User: A tyrosine lies amid the strands of this site on a rosid pectinesterase, with hydrophobic and charged side chains around it. How does a minibinder of 86 residues meet that surface?

Target: MLVGDGIGKTIITGSKSVGGGTTTFRSATVAAVGDGFIAQDITFRNTAGAKNHQAVALRSGSDLSVFYRCSFEGYQDTLYVHSDRQFYRECNIYGTVDFIFGNAAAVFQNCNIFARNPPNKVNTITAQGRTDANQNTGISIHNSRGFGRLGFETGPELG

Starting binder: MEMRLHEHSEVILLGVKIKPKNSDDPDDYIRIFGVVEPNSDGTFNLDMVIMRGNRLRMISIRNVSKAYARREMLLIVRRIYRLAMQ

Predicted complex (target, then binder):
Amino acid sequence: MLVGDGIGKTIITGSKSVGGGTTTFRSATVAAVGDGFIAQDITFRNTAGAKNHQAVALRSGSDLSVFYRCSFEGYQDTLYVHSDRQFYRECNIYGTVDFIFGNAAAVFQNCNIFARNPPNKVNTITAQGRTDANQNTGISIHNSRGFGRLGFETGPELG
Amino acid sequence: MEMRLHEHSEVILLGVKIKPKNSDDPDDYIRIFGVVEPNSDGTFNLDMVIMRGNRLRMISIRNVSKAYARREMLLIVRRIYRLAMQ
Repeated sequence: MLVGDGIGKTIITGSKSVGGGTTTFRSATVAAVGDGFIAQDITFRNTAGAKNHQAVALRSGSDLSVFYRCSFEGYQDTLYVHSDRQFYRECNIYGTVDFIFGNAAAVFQNCNIFARNPPNKVNTITAQGRTDANQNTGISIHNSRGFGRLGFETGPELG
Repeated sequence: MEMRLHEHSEVILLGVKIKPKNSDDPDDYIRIFGVVEPNSDGTFNLDMVIMRGNRLRMISIRNVSKAYARREMLLIVRRIYRLAMQ
């Protein structure tokens, strides 16, 4: 359980990356393990730049994990929703390529998604689980806003 | 039933995991997430997400007292639990 003083006020920072010699999995600034991980009012940041390839700010393999008013800040592979079921509410997610990815069924509700300038001029928000309206096997984004280089609005088909 | 309830400042966060009684799929669980949070006018909102398999349901109750939102959240969990144990 982690509670901060607000986005931008309590910041956990790391700089590990695949380009720097680690794996995507091991690059996470914070790894949430064990069921029921809760974080509130905190920023998770990976400062390895876009040229350093995969660099995770947070990895969650925590079933029933909840992130409330958190910020996830990175470039490629910022938020690794690794496994199980997770809930993200009123969070900010910054990245360039595949910056929300993994095999979890994760719901993002009332979130802000910020696309940063990518090295090859292509942004990819999710790398997993495009679903139809009646199948929700991956990342579901609800009532959320897109910002930065590419603006977008949420819909039931995104995720 | 596994239940995690966290209250900090004026926010309540809920996670629940329920194993249905007569499910023969070892991976079949009902998962419930809940948030009770303040509005600027001093009222509160309840939002809940219920997940089972590929299905997702959302419940929203707006502009109520914190006590009412908390109570309704827990009553909704109890109702889902009772249905799951039939």

Advisor: It lays its own strands across it. Binder V11, L13, V35 and E37 surround that tyrosine, the target's Y68, while binder F33 rests on target L64, V66, R85, Q86 and F87. All structures and effects described here are computed, not measured.

User: Would the binder bind better or worse after E2->F?

Advisor: Better, by prediction. The glutamate sits on the first strand near the target's like-charged D35. Phenylalanine packs against target D35, G36 and L64, plausibly trading repulsion for a snug fit. This becomes the best design so far, and each mutant builds on whichever holds that place.

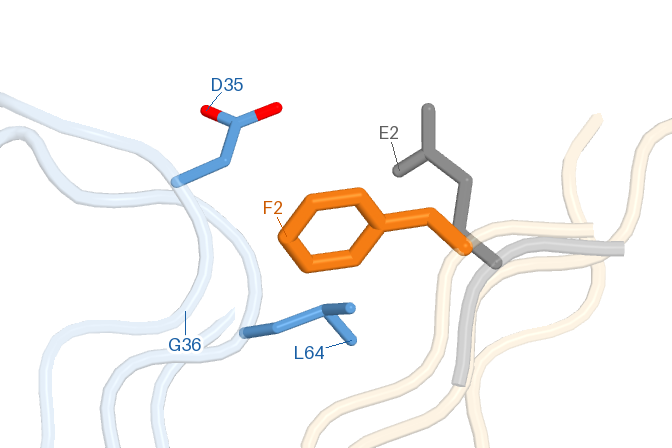
E2->F beside target D35, G36 and L64, with the old side chain gray, the new one orange and target residues blue. In every panel, a dashed line is a polar contact in that particular model; some don't hold up in repeat predictions, and the text doesn't count them.

User: How do you rate L13->K with R31->T?

Advisor: Very harmful to predicted binding, so both are dropped. Binder L13 covers target V66 and Y68, and R31 pairs with target D63. The mutant cannot be placed reliably. A charge on that hydrophobic patch may be costly, but the substitutions aren't separated.

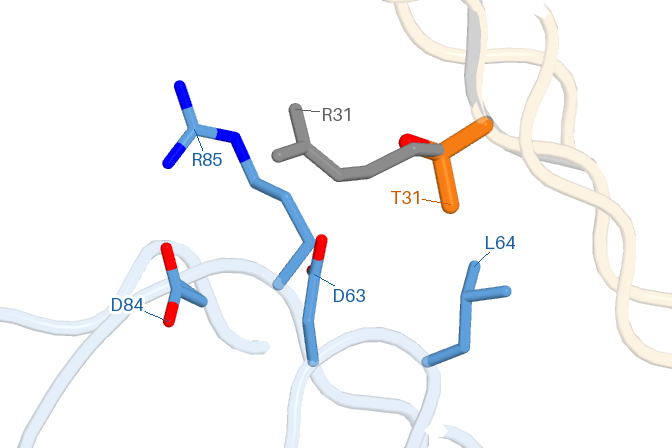
R31->T, overlaid on the earlier pose, near target D63, L64, D84 and R85.

User: What would you expect from R31->A with N54->S?

Advisor: Stronger predicted binding, and both are kept. On the third strand, alanine gives up the salt bridge to target D63 but touches target R85 without repelling its charge. Loop residue 54 loses its hydrogen bond to target N136, while binder Y29 gains contact with R85. Relieved repulsion could explain the gain, though neither substitution appears alone.

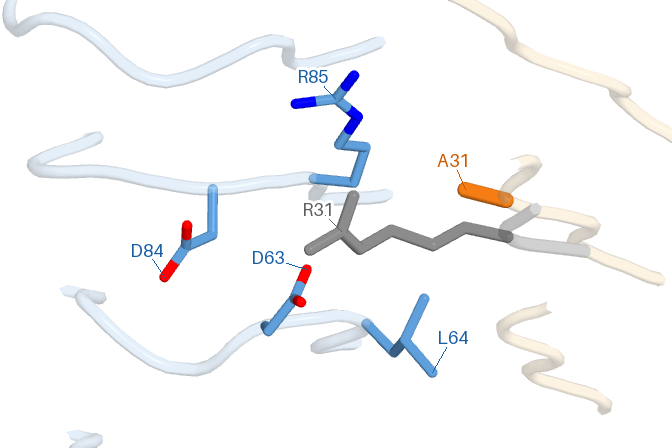
R31->A near target D63, L64, D84 and R85.

User: After L13->E, how well does it bind?

Advisor: Far less well, the prediction says, so leucine stays. No dependable pose emerges. This second-strand position lies against target V66 and Y68, where a carboxylate would probably shed water without finding a charged partner.

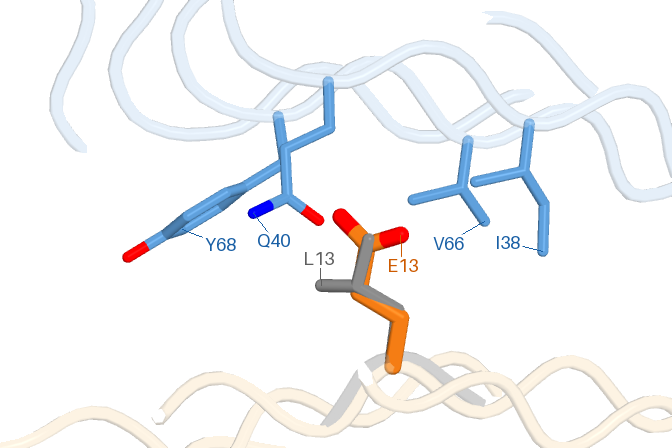
L13->E, overlaid on the earlier pose, near target I38, Q40, V66 and Y68.

User: Would it bind more or less tightly after Y29->D?

Advisor: Neither; it is predicted to be similar, and tyrosine stays. This loop residue hydrogen-bonds to target D63 and leans on R85. Aspartate has only a backbone hydrogen bond to R85, suggesting the ring is dispensable.

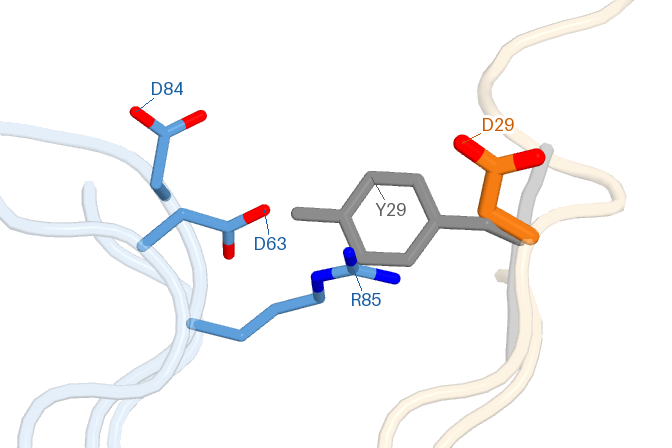
Y29->D near target D63, D84 and R85.

User: How would you rate Y29->F?

Advisor: Most likely neutral in the model, and not adopted. Phenylalanine still lies against target R85 but lacks the hydroxyl that bonds to D63, so that bond seems to add little.

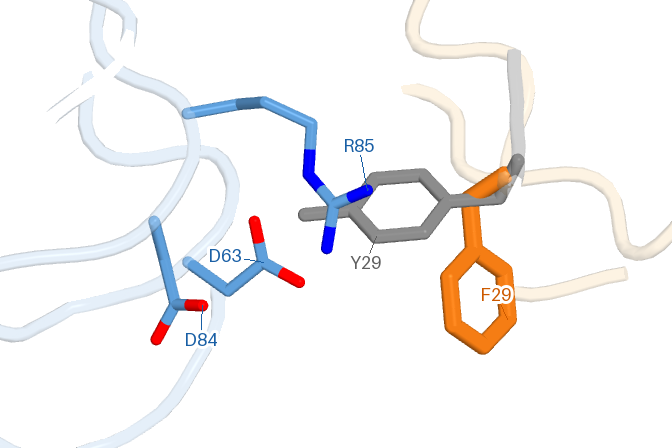
Y29->F near target D63, D84 and R85.

User: What should I expect from Y29->D with M85->Q?

Advisor: Expect roughly unchanged binding; neither is kept. Aspartate again bonds to target R85 through the backbone. The binder's own position 85, on its helix, has no lasting target contact with either side chain.

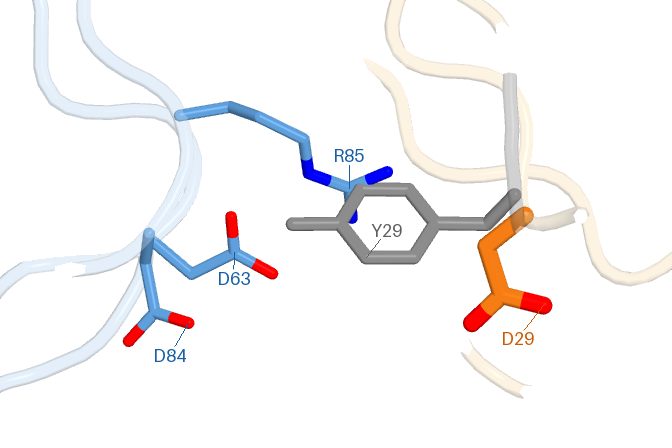
Y29->D with target D63, D84 and R85.

User: How well does it bind after G15->A with L75->R?

Advisor: Better than before, by prediction, and both carry forward. Glycine on the second strand grazes target L64, and alanine grazes V66 too, while binder L13 loses touch with V66. Helix position 75 stays off the interface. These faint changes don't explain the gain or show which substitution supplies it.

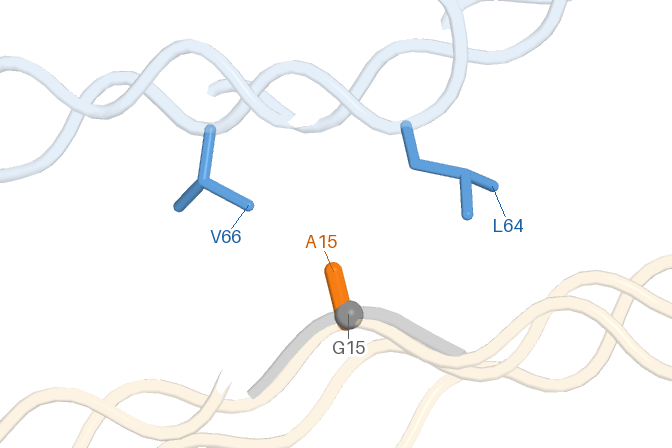
G15->A near target L64 and V66.

User: Would the binder hold on more or less firmly after R4->K?

Advisor: Neither, as modelled, so arginine remains. It rests on target I38, whereas lysine lies against G36 and hydrogen-bonds to its backbone. One long, positive side chain apparently serves as well as the other.

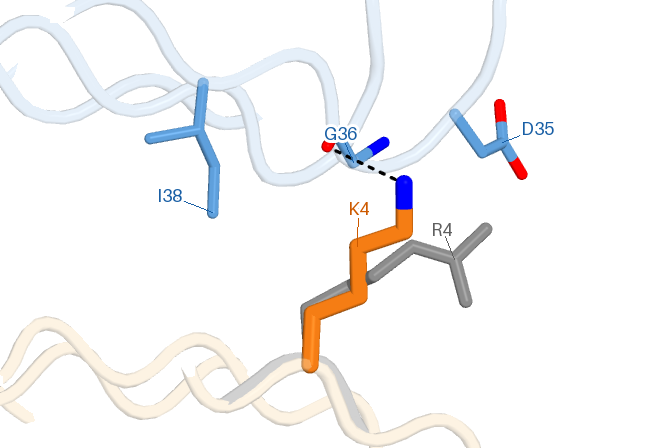
R4->K near target D35, G36 and I38.

User: What is your rating of L13->M with E37->L?

Advisor: Strongly harmful, the model predicts, and both are discarded. Methionine keeps target Y68 and reaches I38 and Q40. Leucine on the third strand touches target Y68 and R89 but forfeits the glutamate's hydrogen bond and salt bridge to them. Binder V35 also loses target Y68 and F87. The missing polar bonds may matter, though methionine could share the blame.

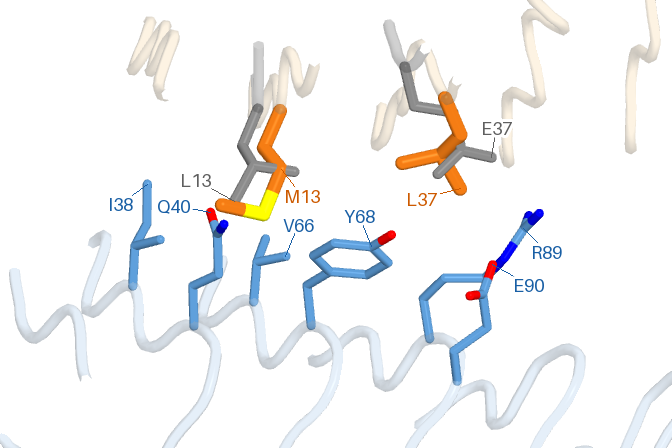
L13->M and E37->L near target I38, Q40, V66, Y68, R89 and E90.

User: What would you expect with Y29->N?

Advisor: About the same predicted binding, so it isn't retained. Like aspartate, asparagine replaces the ring's contacts with a backbone hydrogen bond to target R85, which needs no particular side chain.

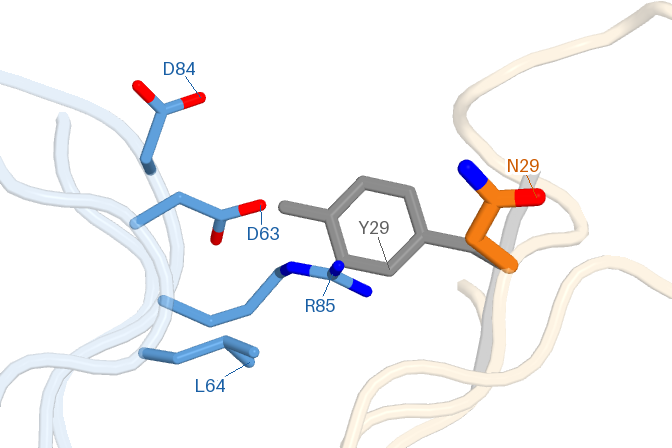
Y29->N near target D63, L64, D84 and R85.

User: After L13->F with A31->G, how does it bind?

Advisor: Much less well in the prediction; neither is taken up. Phenylalanine spreads from target Y68 to Q40 and V66, while glycine scarcely reaches R85. Binder F2, H6 and Y29 each lose a contact. The ring may be too bulky, or glycine may loosen its strand.

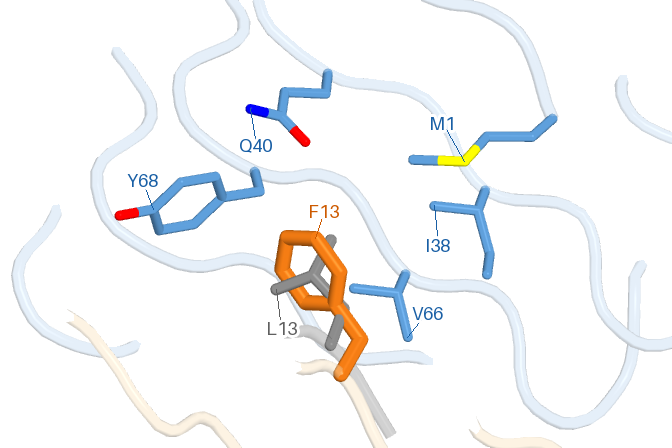
L13->F near target M1, I38, Q40, V66 and Y68.

User: Would it bind better or worse after Y29->F with E37->K?

Advisor: Worse, as computed, and both are left behind. Lysine pairs with target E90, but loses the hydrogen bond to Y68 and faces R89 with a like charge. Phenylalanine again lies on target R85. It is neutral alone in an earlier design, so the charge reversal is the likelier cause.

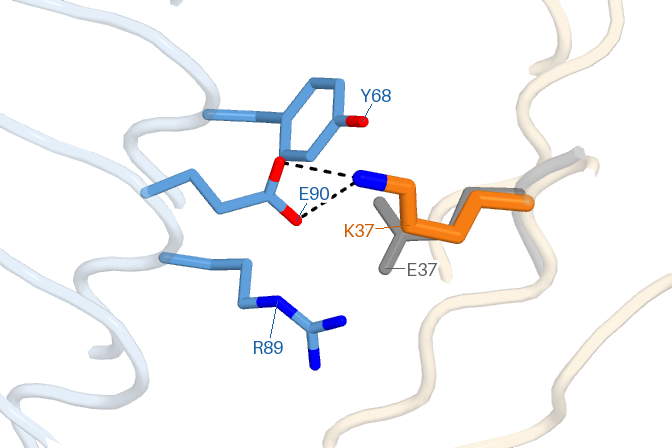
E37->K near target Y68, R89 and E90.

User: How does Y29->R rate?

Advisor: Neutral for predicted binding, and not kept. Arginine loses target D63 but still packs against R85. This loop seems indifferent even to charge.

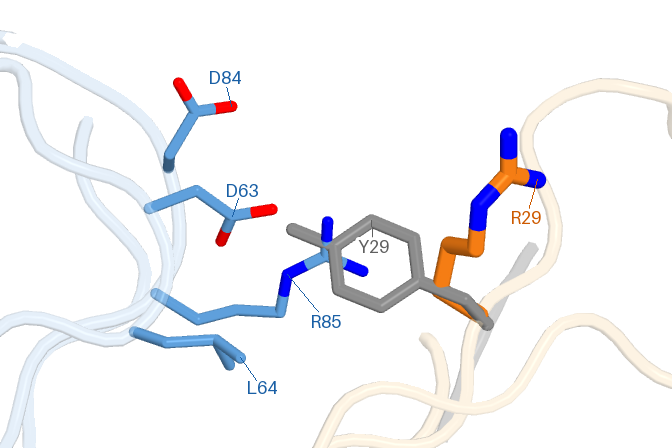
Y29->R near target D63, L64, D84 and R85.

User: What do you expect from L13->H?

Advisor: Expect weaker binding, so leucine stays. Histidine keeps target Y68 and adds a hydrogen bond to Q40, while binder F2 loses target G36. The new bond presumably doesn't repay putting a polar ring on a hydrophobic patch.

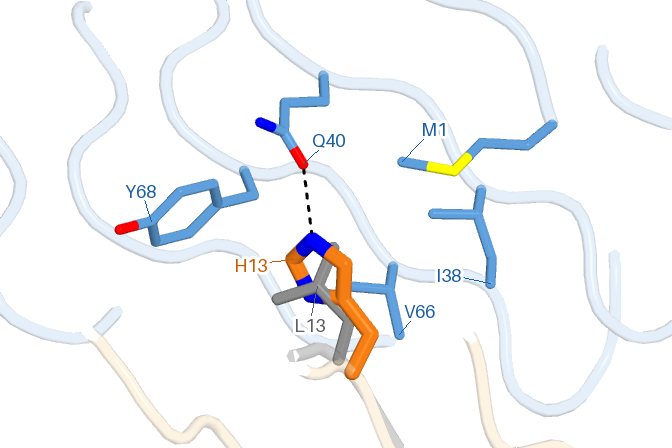
L13->H near target M1, I38, Q40, V66 and Y68.

User: How well does it bind after V11->L with K17->L?

Advisor: Less well, by prediction, and both are set aside. On the second strand, L11 touches target Q40 as well as Y68. L17 keeps target L64 and adds R85, but loses the lysine's salt bridge to D63. Either that loss or extra bulk at 11 could be responsible.

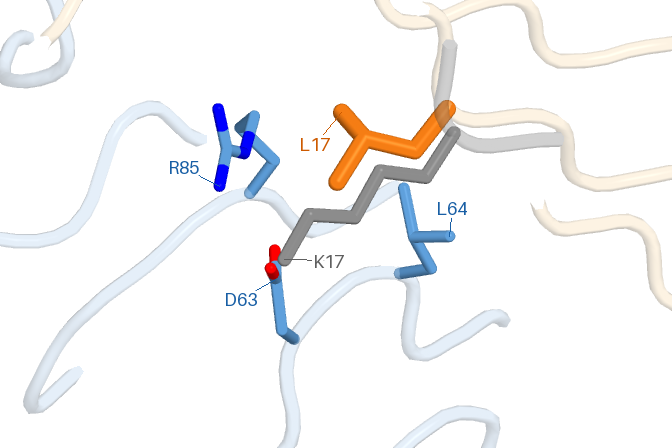
K17->L near target D63, L64 and R85.

User: Would it bind more or less strongly after M58->I?

Advisor: Neither, according to the model, so methionine remains. Both hydrophobic side chains reach target H142 from the fifth strand, and branching seems to matter little.

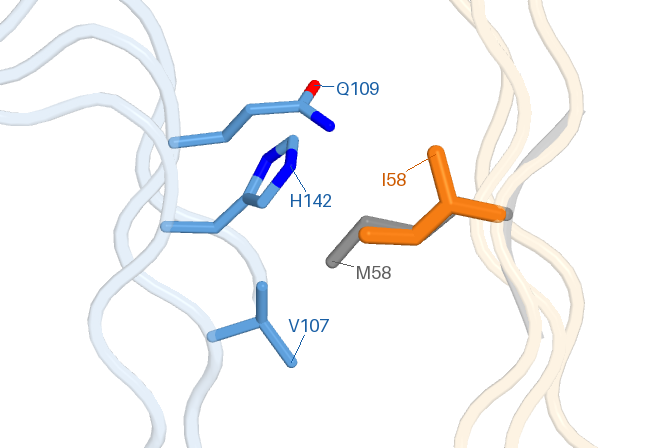
M58->I near target V107, Q109 and H142.

User: And how do you rate E37->D?

Advisor: Most likely neutral in predicted binding, so glutamate stays. Aspartate preserves the hydrogen bond to target Y68 and the salt bridge to R89, suggesting the carboxylate matters more than chain length.

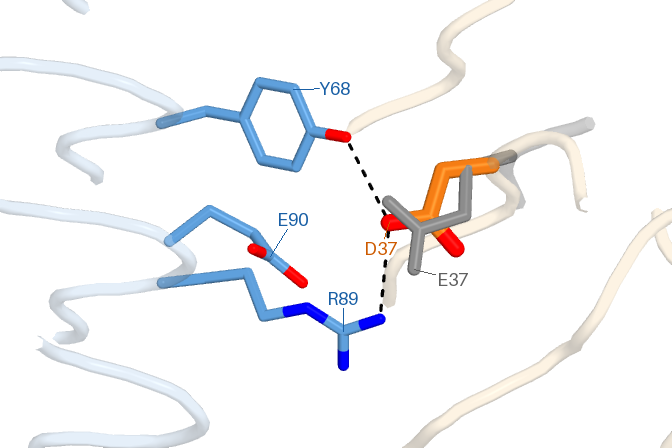
E37->D near target Y68, R89 and E90.

User: Which design comes out best, and what does this target want?

Advisor: The best carries E2->F, G15->A, R31->A, N54->S and L75->R. It is predicted to bind far better than the start, with a confidently modelled interface.

Final binder: MFMRLHEHSEVILLAVKIKPKNSDDPDDYIAIFGVVEPNSDGTFNLDMVIMRGSRLRMISIRNVSKAYARREMLRIVRRIYRLAMQ

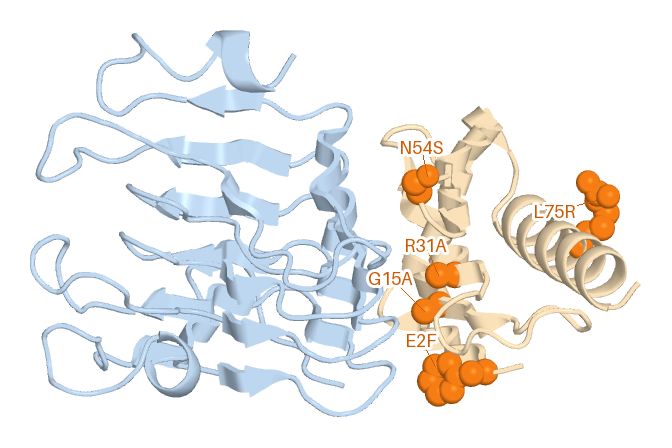
The final complex, target pale blue and binder pale orange, with side chains that differ from the start as orange spheres.

The predictions favor hydrophobic strands edged with complementary charges. Binder V11, L13, F33, V35 and V49 cover the patch around target Y68 and F87, and M51, L56 and M58 extend the cover to V107 and H142. Of these, only 11, 13 and 58 are varied.

They favor leucine at binder position 13, an acid at 37 for target Y68 and R89, and phenylalanine over glutamate at 2. Alanines at 15 and 31 and lysine at 17, facing target D63, are supported only by paired substitutions. Position 29 accepts varied side chains, 4 accepts lysine and 58 isoleucine.

They disfavor charged or polar residues at 13 and, less certainly, larger hydrophobic ones there or the loss of the acid at 37.